The target is the bacterial transcriptional repressor CopY.

Target sequence: MSRPAGEELSRRERQMMDVVYRLGRATAADVQQAIPDPPSYSAVRAILRILEEKGHLKHEQDGPRYVFLPKVSRERARRSALRQLVQTFFEGSTAQAVAALLGEPDAKLSDEEIGRLAILIAQARKEDR

Starting nanobody sequence: QVQLQESGGGLVQAGGSLRLSCAASGRTISGYTMGWFRQAPGKEREFVAAISPIGGPTKYVDSVKGRFTISRDNSKNTVYLEMNSLKPEDTAVYYCGAQSILFLGPLTVESYAYWGQGTQVTVSS

Here is the predicted structure of the unmutated complex.
């Protein structure tokens, strides 16, 4: 997957995608509550439907309401985001990014993000064997 | 919900220094590319500086390189902009912004999802 993250998204769409990925599963009410100075409930619902039409979200029915989920898995999205971060700040060098992470004692990465980075480090080290 | 509040602005003579702070609350800044933008009267908001959410790498607009330094203190959930050798053309409202790590994009106004309310910096000649 090489879809440029966020290139076609508006500011509100970015906020809502951020919320859905963070929560994993979100109703329109959950999204509205989680973003600052939110639009109306009906506007949130409309934007979530647009994100679904654009292929960024899917929904499941949980009783009387829709629950929105990312169409691209969190793992794949995190991998893409890390690659973009490496391009922006580390001149495309995964090794430099990993070295910086390991040298920063107070890095506040989630356990899941740390696990993904450990896998990438282990894969890179296998090439030396 | 991440909330950002800038402080530290004021009036300073050309050649002087100021240190801006951006205090974040609601969530930690570790999941965001933090940056500073500024808006001069009659102009569009423009990128000034950004700092990587991991390690220490930074990016600056050319006009402030060597004069401004962005830094972060994760224990205080705060980002700083140290501004030295200030010029009258640095006069602007300075905004702190956050760009979600999962939806990274160019270091532009359009790619930043969350903003503070701004702090005024005025550089007199």
């Amino acid at each position: 997957m090489s879809r440029p993250a966020g290139e076609e998204l508006s500011r509100r769409e970015r906020q809502m995608m951020d919320v859905v990925y963070r929560l994993g599963r979100a109703t329109a009410a959950d999204v509205q509550q989680a973003i600052p100075d939110p639009p109306s409930y009906s506007a949130v619902r409309a934007i979530l439907r647009i994100l679904e039409e654009k292929g960024h979200l899917k929904h499941e029915q949980d009783g009387p309401r829709y629950v929105f989920l990312p169409k691209v898995s969190r793992e794949r999205a995190r991998r893409s985001a890390l690659r973009q971060l490496v391009q922006t700040f580390f001149e495309g060098s995964t090794a430099q990014a990993v070295a910086a992470l390991l040298g920063e004692p107070d890095a506040k990465l989630s356990d899941e993000e740390i696990g993904r980075l450990a896998i990438l480090i282990a894969q890179a080290r296998k090439e030396d064997r | 919900q991440v909330q950002l509040q800038e402080s530290g602005g004021g009036l300073v003579q050309a050649g002087g220094s100021l240190r801006l702070s951006c205090a974040a609350s609601g969530r930690t800044i570790s999941g965001y590319t933090m940056g500073w933008f500024r808006q001069a009267p009659g102009k569009e908001r423009e990128f000034v500086a950004a700092i990587s959410p991991i390690g220490g790498p930074t990016k600056y607009v050319d006009s402030v390189k060597g004069r401004f330094t962005i830094s972060r203190d994760n224990s205080k959930n705060t980002v700083y902009l140290e501004m030295n050798s200030l010029k009258p053309e640095d006069t602007a409202v300075y905004y702190c912004g956050a760009q979600s790590i999962l939806f990274l994009g160019p270091l532009t106004v359009e790619s930043y999802a969350y903003w503070g309310q701004g702090t005024q910096v005025t550089v007199s000649s």

All structures here, and all judgments of whether binding rises, falls or holds, are computed rather than measured.

In trial 1, predicted binding of the nanobody's Tyr114Ile variant (numbered sequentially along the chain) falls far below that of the parent, the best design so far. In CDR3, Tyr114 lies against target Gln15 and Pro36 and hydrogen-bonds to target Asp18. Isoleucine has neither ring nor hydroxyl, which may explain why no reliable complex emerges.

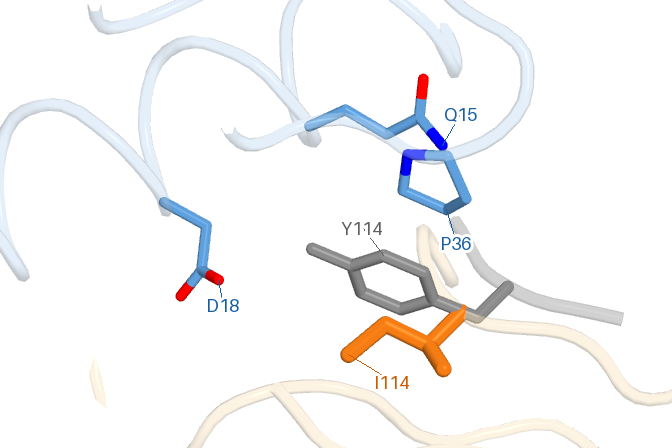
Tyr114Ile near target Gln15, Asp18 and Pro36, with the old side chain gray, the new one orange and target residues blue. The close-ups each come from a single predicted structure, whose polar contacts are dashed; the text follows the consensus of the predictions, so the two can differ.

Trial 2 pairs Ser100Lys with Ala113Gln in CDR3 and, from what the model says, likely diminishes binding greatly. In the parent, Ser100 hydrogen-bonds to target Asp18, and the Ala113 backbone bonds to target Arg11 and Gln15. Longer side chains may crowd these close contacts, but the variant cannot be placed with confidence.

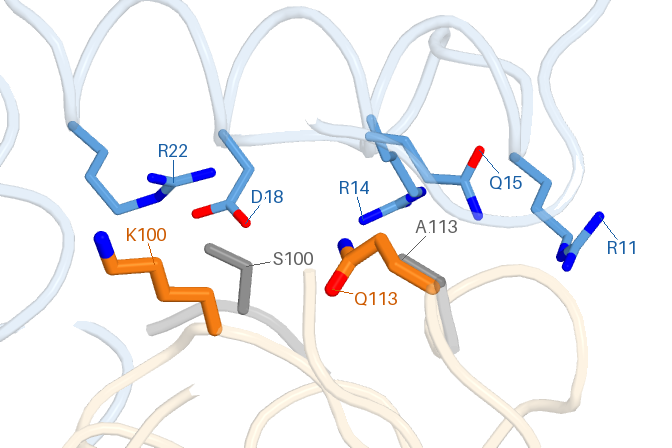
Ser100Lys and Ala113Gln laid onto the parent's pose, near target Arg11, Arg14, Gln15, Asp18 and Arg22.

The computed verdict on trial 3, Ser30Arg with Tyr114Asp, is much worse binding. Arg30 in CDR1 gains a salt bridge to target Asp106, but Asp114 keeps none of the tyrosine's contacts, and backbone hydrogen bonds to target Arg14 and Gln15 disappear. The new bridge apparently cannot offset the damage around CDR3.

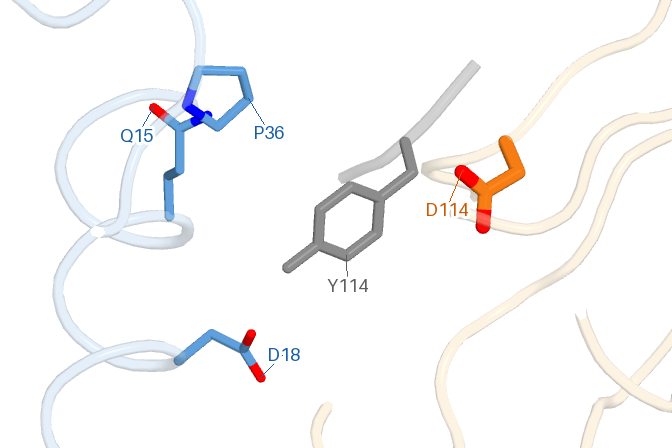
Tyr114Asp near target Gln15, Asp18 and Pro36.

Modelled with the target, the Tyr114Met variant of trial 4 seems a far weaker binder. It finds no dependable position. Methionine is flexible and hydrophobic, but cannot reproduce tyrosine's hydrogen bond to target Asp18, suggesting that nonpolar bulk alone is insufficient here.

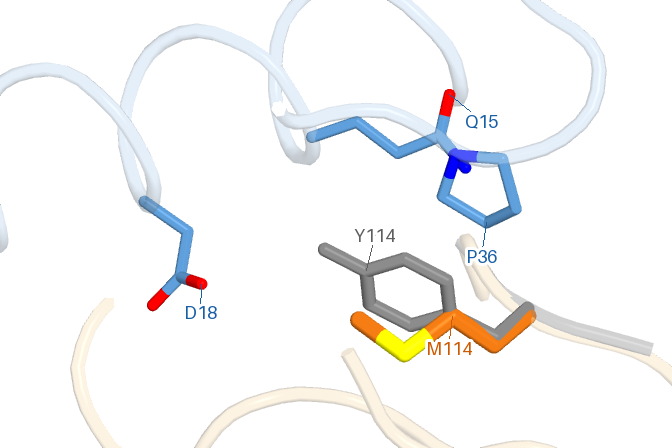
Tyr114Met near target Gln15, Asp18 and Pro36.

With Ser52Gly and Gln99Asn in place, the binder in trial 5 is expected to bind far worse. The parent's Ser52, in CDR2, rests against target Phe89, while its Gln99, in CDR3, has no lasting target contact. Either mutation might unsettle a loop, but the complex is too uncertain to tell.

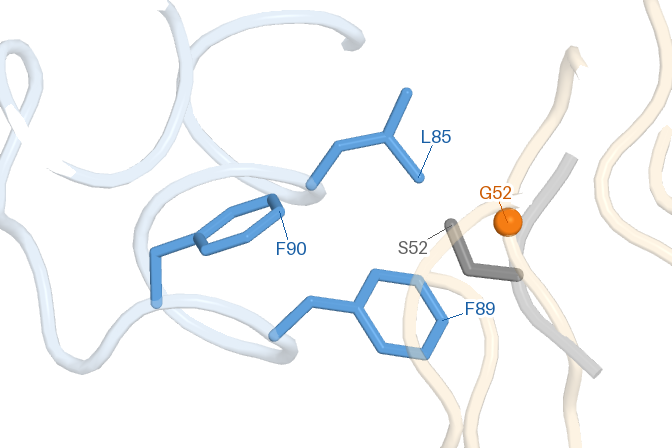
Ser52Gly near target Leu85, Phe89 and Phe90.

In trial 6, Tyr32Lys with Ser52Trp sharply decreases predicted affinity. Tyr32 in CDR1 only grazes target Asp18. Lysine there could in principle attract that acid, whereas tryptophan may be too large beside target Phe89. With no trustworthy placement, neither idea can be checked.

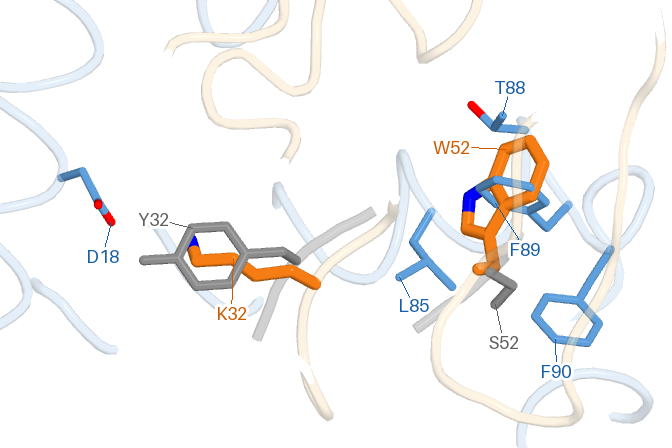
Tyr32Lys and Ser52Trp laid onto the parent's pose, near target Asp18, Leu85, Thr88, Phe89 and Phe90.

The trial 7 variant, Glu110Phe with Tyr112His in CDR3, underperforms the parent in predicted binding. Glu110 only brushes target Arg14, whereas Phe110 bonds to it through the backbone and reaches target Ser2 and Arg3. Binder position 112 stays marginal beside target Arg11. The added contacts do not explain the decline.

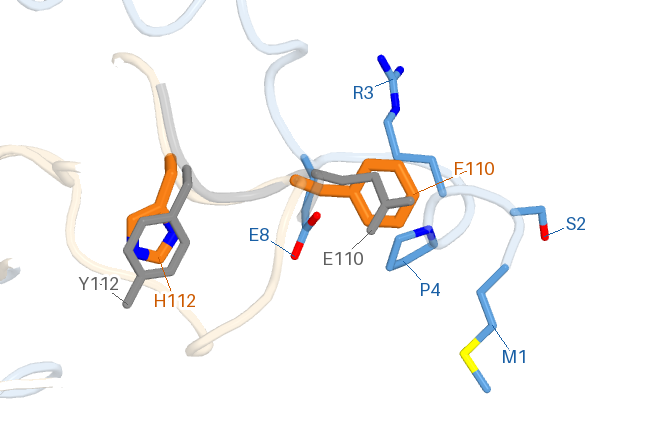
Glu110Phe and Tyr112His near target Met1, Ser2, Arg3, Pro4 and Glu8.

According to the model, Pro57Val in trial 8 likely enhances binding. This CDR2 position meets target Phe89 and Phe90 both before and after. Branched valine may fit those rings better, or relax proline's hold on the backbone, though the contacts reveal no difference. This variant becomes the parent.

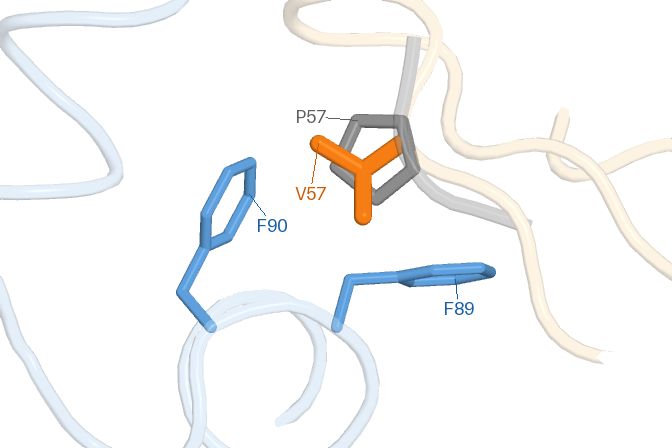
Pro57Val near target Phe89 and Phe90.

For Ser111Asp in trial 9, the predicted verdict is much worse binding. The CDR3 serine hardly reaches target Arg14, while aspartate forms salt bridges with target Arg3 and Arg14. These attractive-looking contacts leave the loss unexplained, although stripping water from a charge can cost more than pairing it returns.

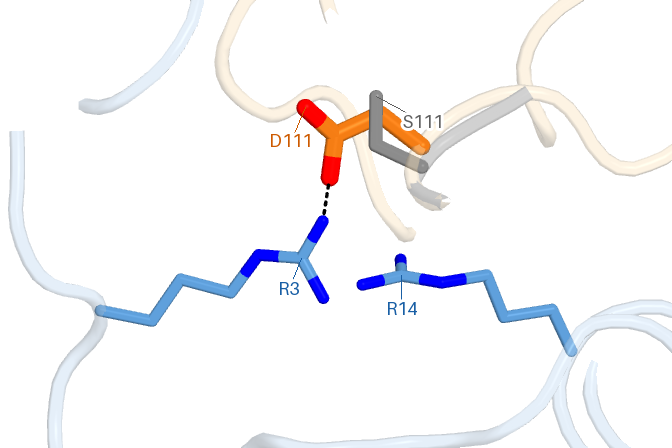
Ser111Asp near target Arg3 and Arg14.

Trial 10 combines Pro53Leu with Ser111Glu, and the modelled variant appears a far weaker binder. No convincing complex forms. Pro53 in CDR2 ordinarily contacts target Leu85, so its replacement may matter, as may another acid at binder position 111.

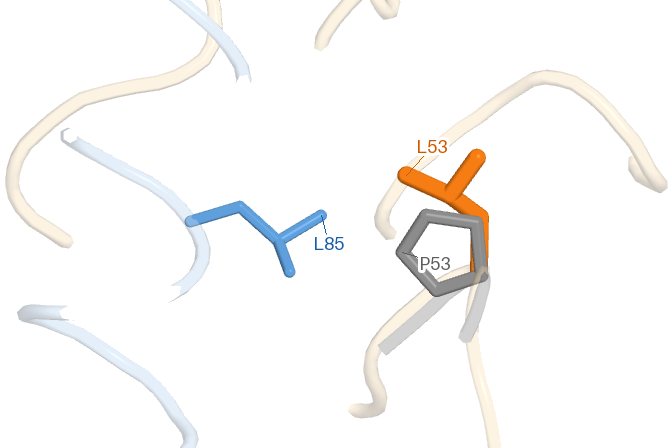
Pro53Leu near target Leu85.

With Arg27Ile and Phe103Leu, the binder in trial 11 is predicted to bind better. In CDR1, isoleucine lies against target Arg22 and removes a nearby like charge. In CDR3, leucine keeps contact with target Met17 and Tyr21 and the backbone bond to Arg14, trading target Leu9 for Asp18. Elsewhere, binder Val2 gains a backbone hydrogen bond with target Ala34, and binder Tyr32 bonds to target Asp18. Reduced repulsion and a better fit may both contribute, and both mutations carry forward.

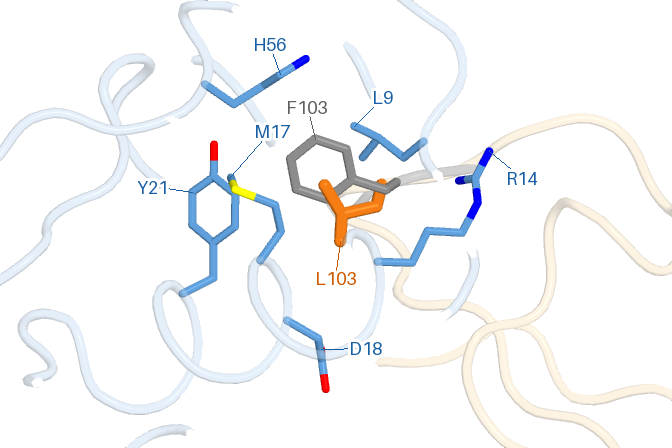
Phe103Leu near target Leu9, Arg14, Met17, Asp18 and Tyr21.

In trial 12, the Ala113Tyr variant's predicted affinity is roughly maintained. Alanine already nestles against target Arg14 and Gln15, and tyrosine extends that packing to Arg11 and Asp18. However, hydrogen bonds to target Arg11, Arg14 and Thr88 vanish, perhaps cancelling the gain. The parent keeps alanine.

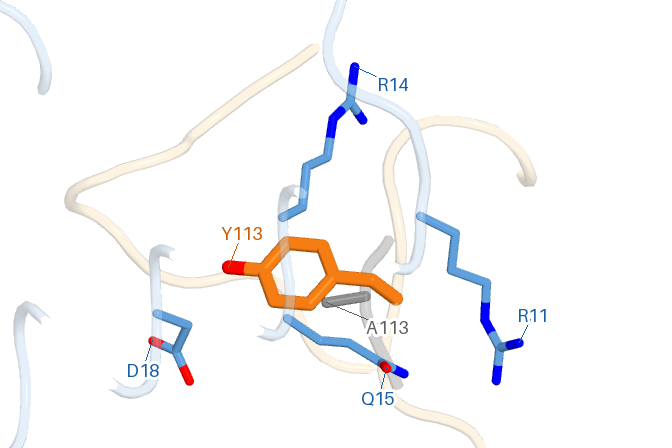
Ala113Tyr near target Arg11, Arg14, Gln15 and Asp18.

Trial 13, Val57Pro with Ser111Thr, parallels the parent in computed binding. Proline still meets target Phe89 and Phe90, threonine sits more fully against target Arg14, and binder Leu103 loses target Tyr21. Threonine might offset the loss of valine, but it is not tested alone. Neither mutation is kept.

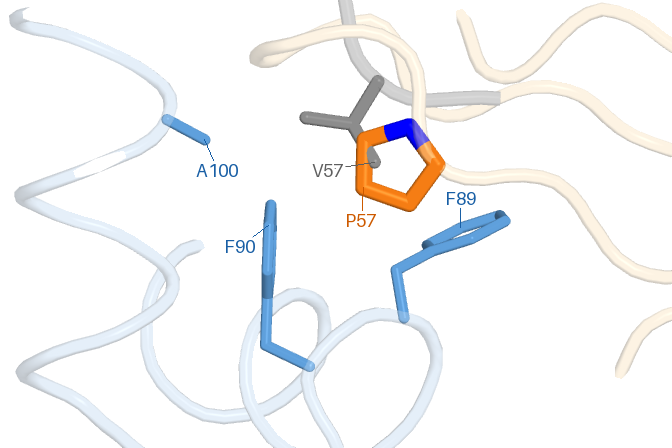
Val57Pro near target Phe89, Phe90 and Ala100.

The model suggests that Ser52Ile with Ile101Leu, in trial 14, has little effect on binding. Ile52 reaches target Leu85 as well as Phe89, and Leu101 in CDR3 firms up faint contacts with target Ala81 and Leu85. Meanwhile, binder Ala50 loses target Phe89, and binder Lys59 and Leu107 lose interactions with target Thr88. Contact seems merely redistributed, and the parent stands.

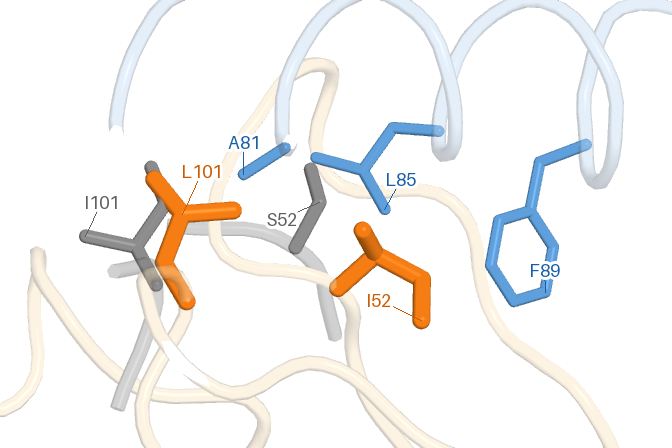
Ser52Ile and Ile101Leu near target Ala81, Leu85 and Phe89.

The computed verdict on Ser100Lys alone, in trial 15, is far worse binding. Serine sits lightly against target Asp18, and the lysine variant has no reliable placement despite its complementary charge. The site may lack room for a long side chain, or nearby target Arg22 may repel it. Either would also fit trial 2.

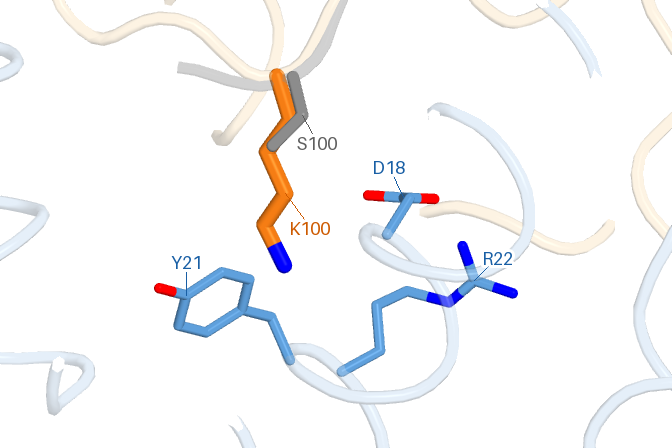
Ser100Lys laid onto the parent's pose, near target Asp18, Tyr21 and Arg22.

In trial 16, the Ser52Ala and Leu104Ala variant seems a stronger binder when modelled. Ala52 still touches target Phe89, while Ala104 in CDR3 keeps target Gln84 but releases Leu85. Shedding a hydroxyl beside an aromatic ring may help, as may reduced crowding in CDR3, but neither effect is isolated. Both mutations join the parent.

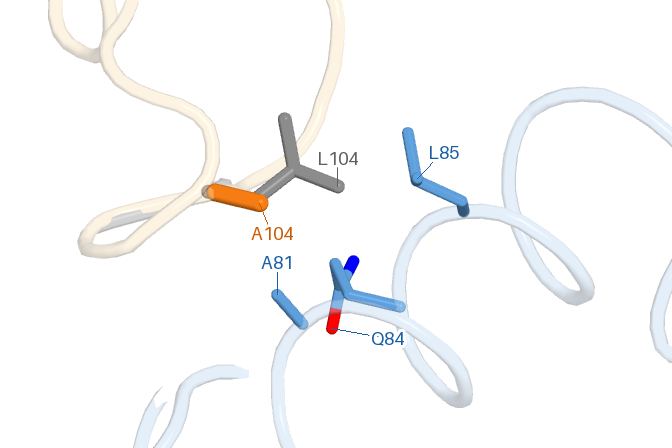
Leu104Ala near target Ala81, Gln84 and Leu85.

In trial 17, the reversions Ile27Arg and Leu103Phe greatly decrease predicted affinity. Arg27 gains a salt bridge to target Asp18 but again brings positive charge near target Arg22. Phe103 contacts target Met17 and Tyr21, giving up Arg14 and Asp18. Hydrogen bonds from binder Val2 to target Ala34 and binder Tyr32 to target Arg22 also disappear. This agrees with trial 11 without separating the mutations, and the parent stays.

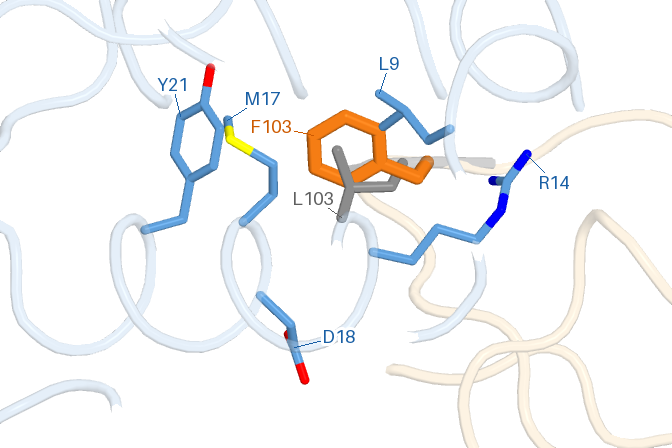
Leu103Phe near target Leu9, Arg14, Met17, Asp18 and Tyr21.

The best design is that of trial 16, carrying Arg27Ile, Ser52Ala, Pro57Val, Phe103Leu and Leu104Ala. Its interface is confidently modelled, and it is predicted to bind far better than the start.

Final sequence: QVQLQESGGGLVQAGGSLRLSCAASGITISGYTMGWFRQAPGKEREFVAAIAPIGGVTKYVDSVKGRFTISRDNSKNTVYLEMNSLKPEDTAVYYCGAQSILLAGPLTVESYAYWGQGTQVTVSS

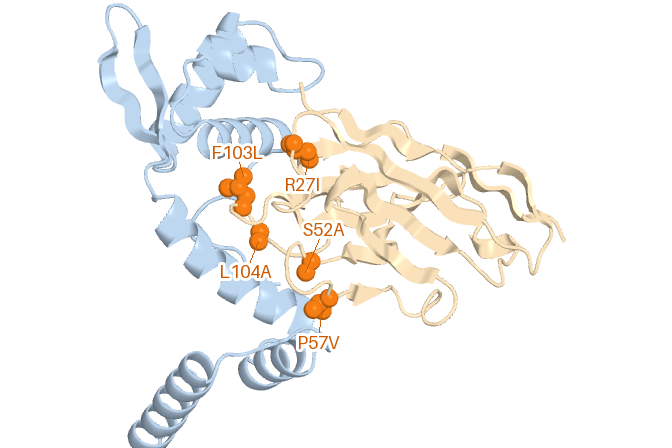
The final complex, with the target pale blue, the binder pale orange and side chains that differ from the start as orange spheres.

The predictions favor a binder that engages two areas of CopY. Around target Arg14, Gln15, Asp18 and Arg22, they favor hydrogen-bonding tyrosines at binder positions 114 and 32, a small serine at 100, and backbone bonds from Ala113. Uncharged, aliphatic Ile27 and Leu103 are preferred there as a pair.

Along the target helix from Arg74 to Phe90, they favor nonpolar side chains of modest size. Binder Leu102 lies by target Ala77 and Arg78, Val57 meets target Phe89 and Phe90, and alanines at binder positions 52 and 104 do well together.

The predictions disfavor replacing binder Tyr114 with an aliphatic or acidic residue, placing lysine at 100 or an acid at 111, and restoring Arg27 with Phe103. New salt bridges and extra contacts do not by themselves signal better predicted binding, especially when existing hydrogen bonds are lost.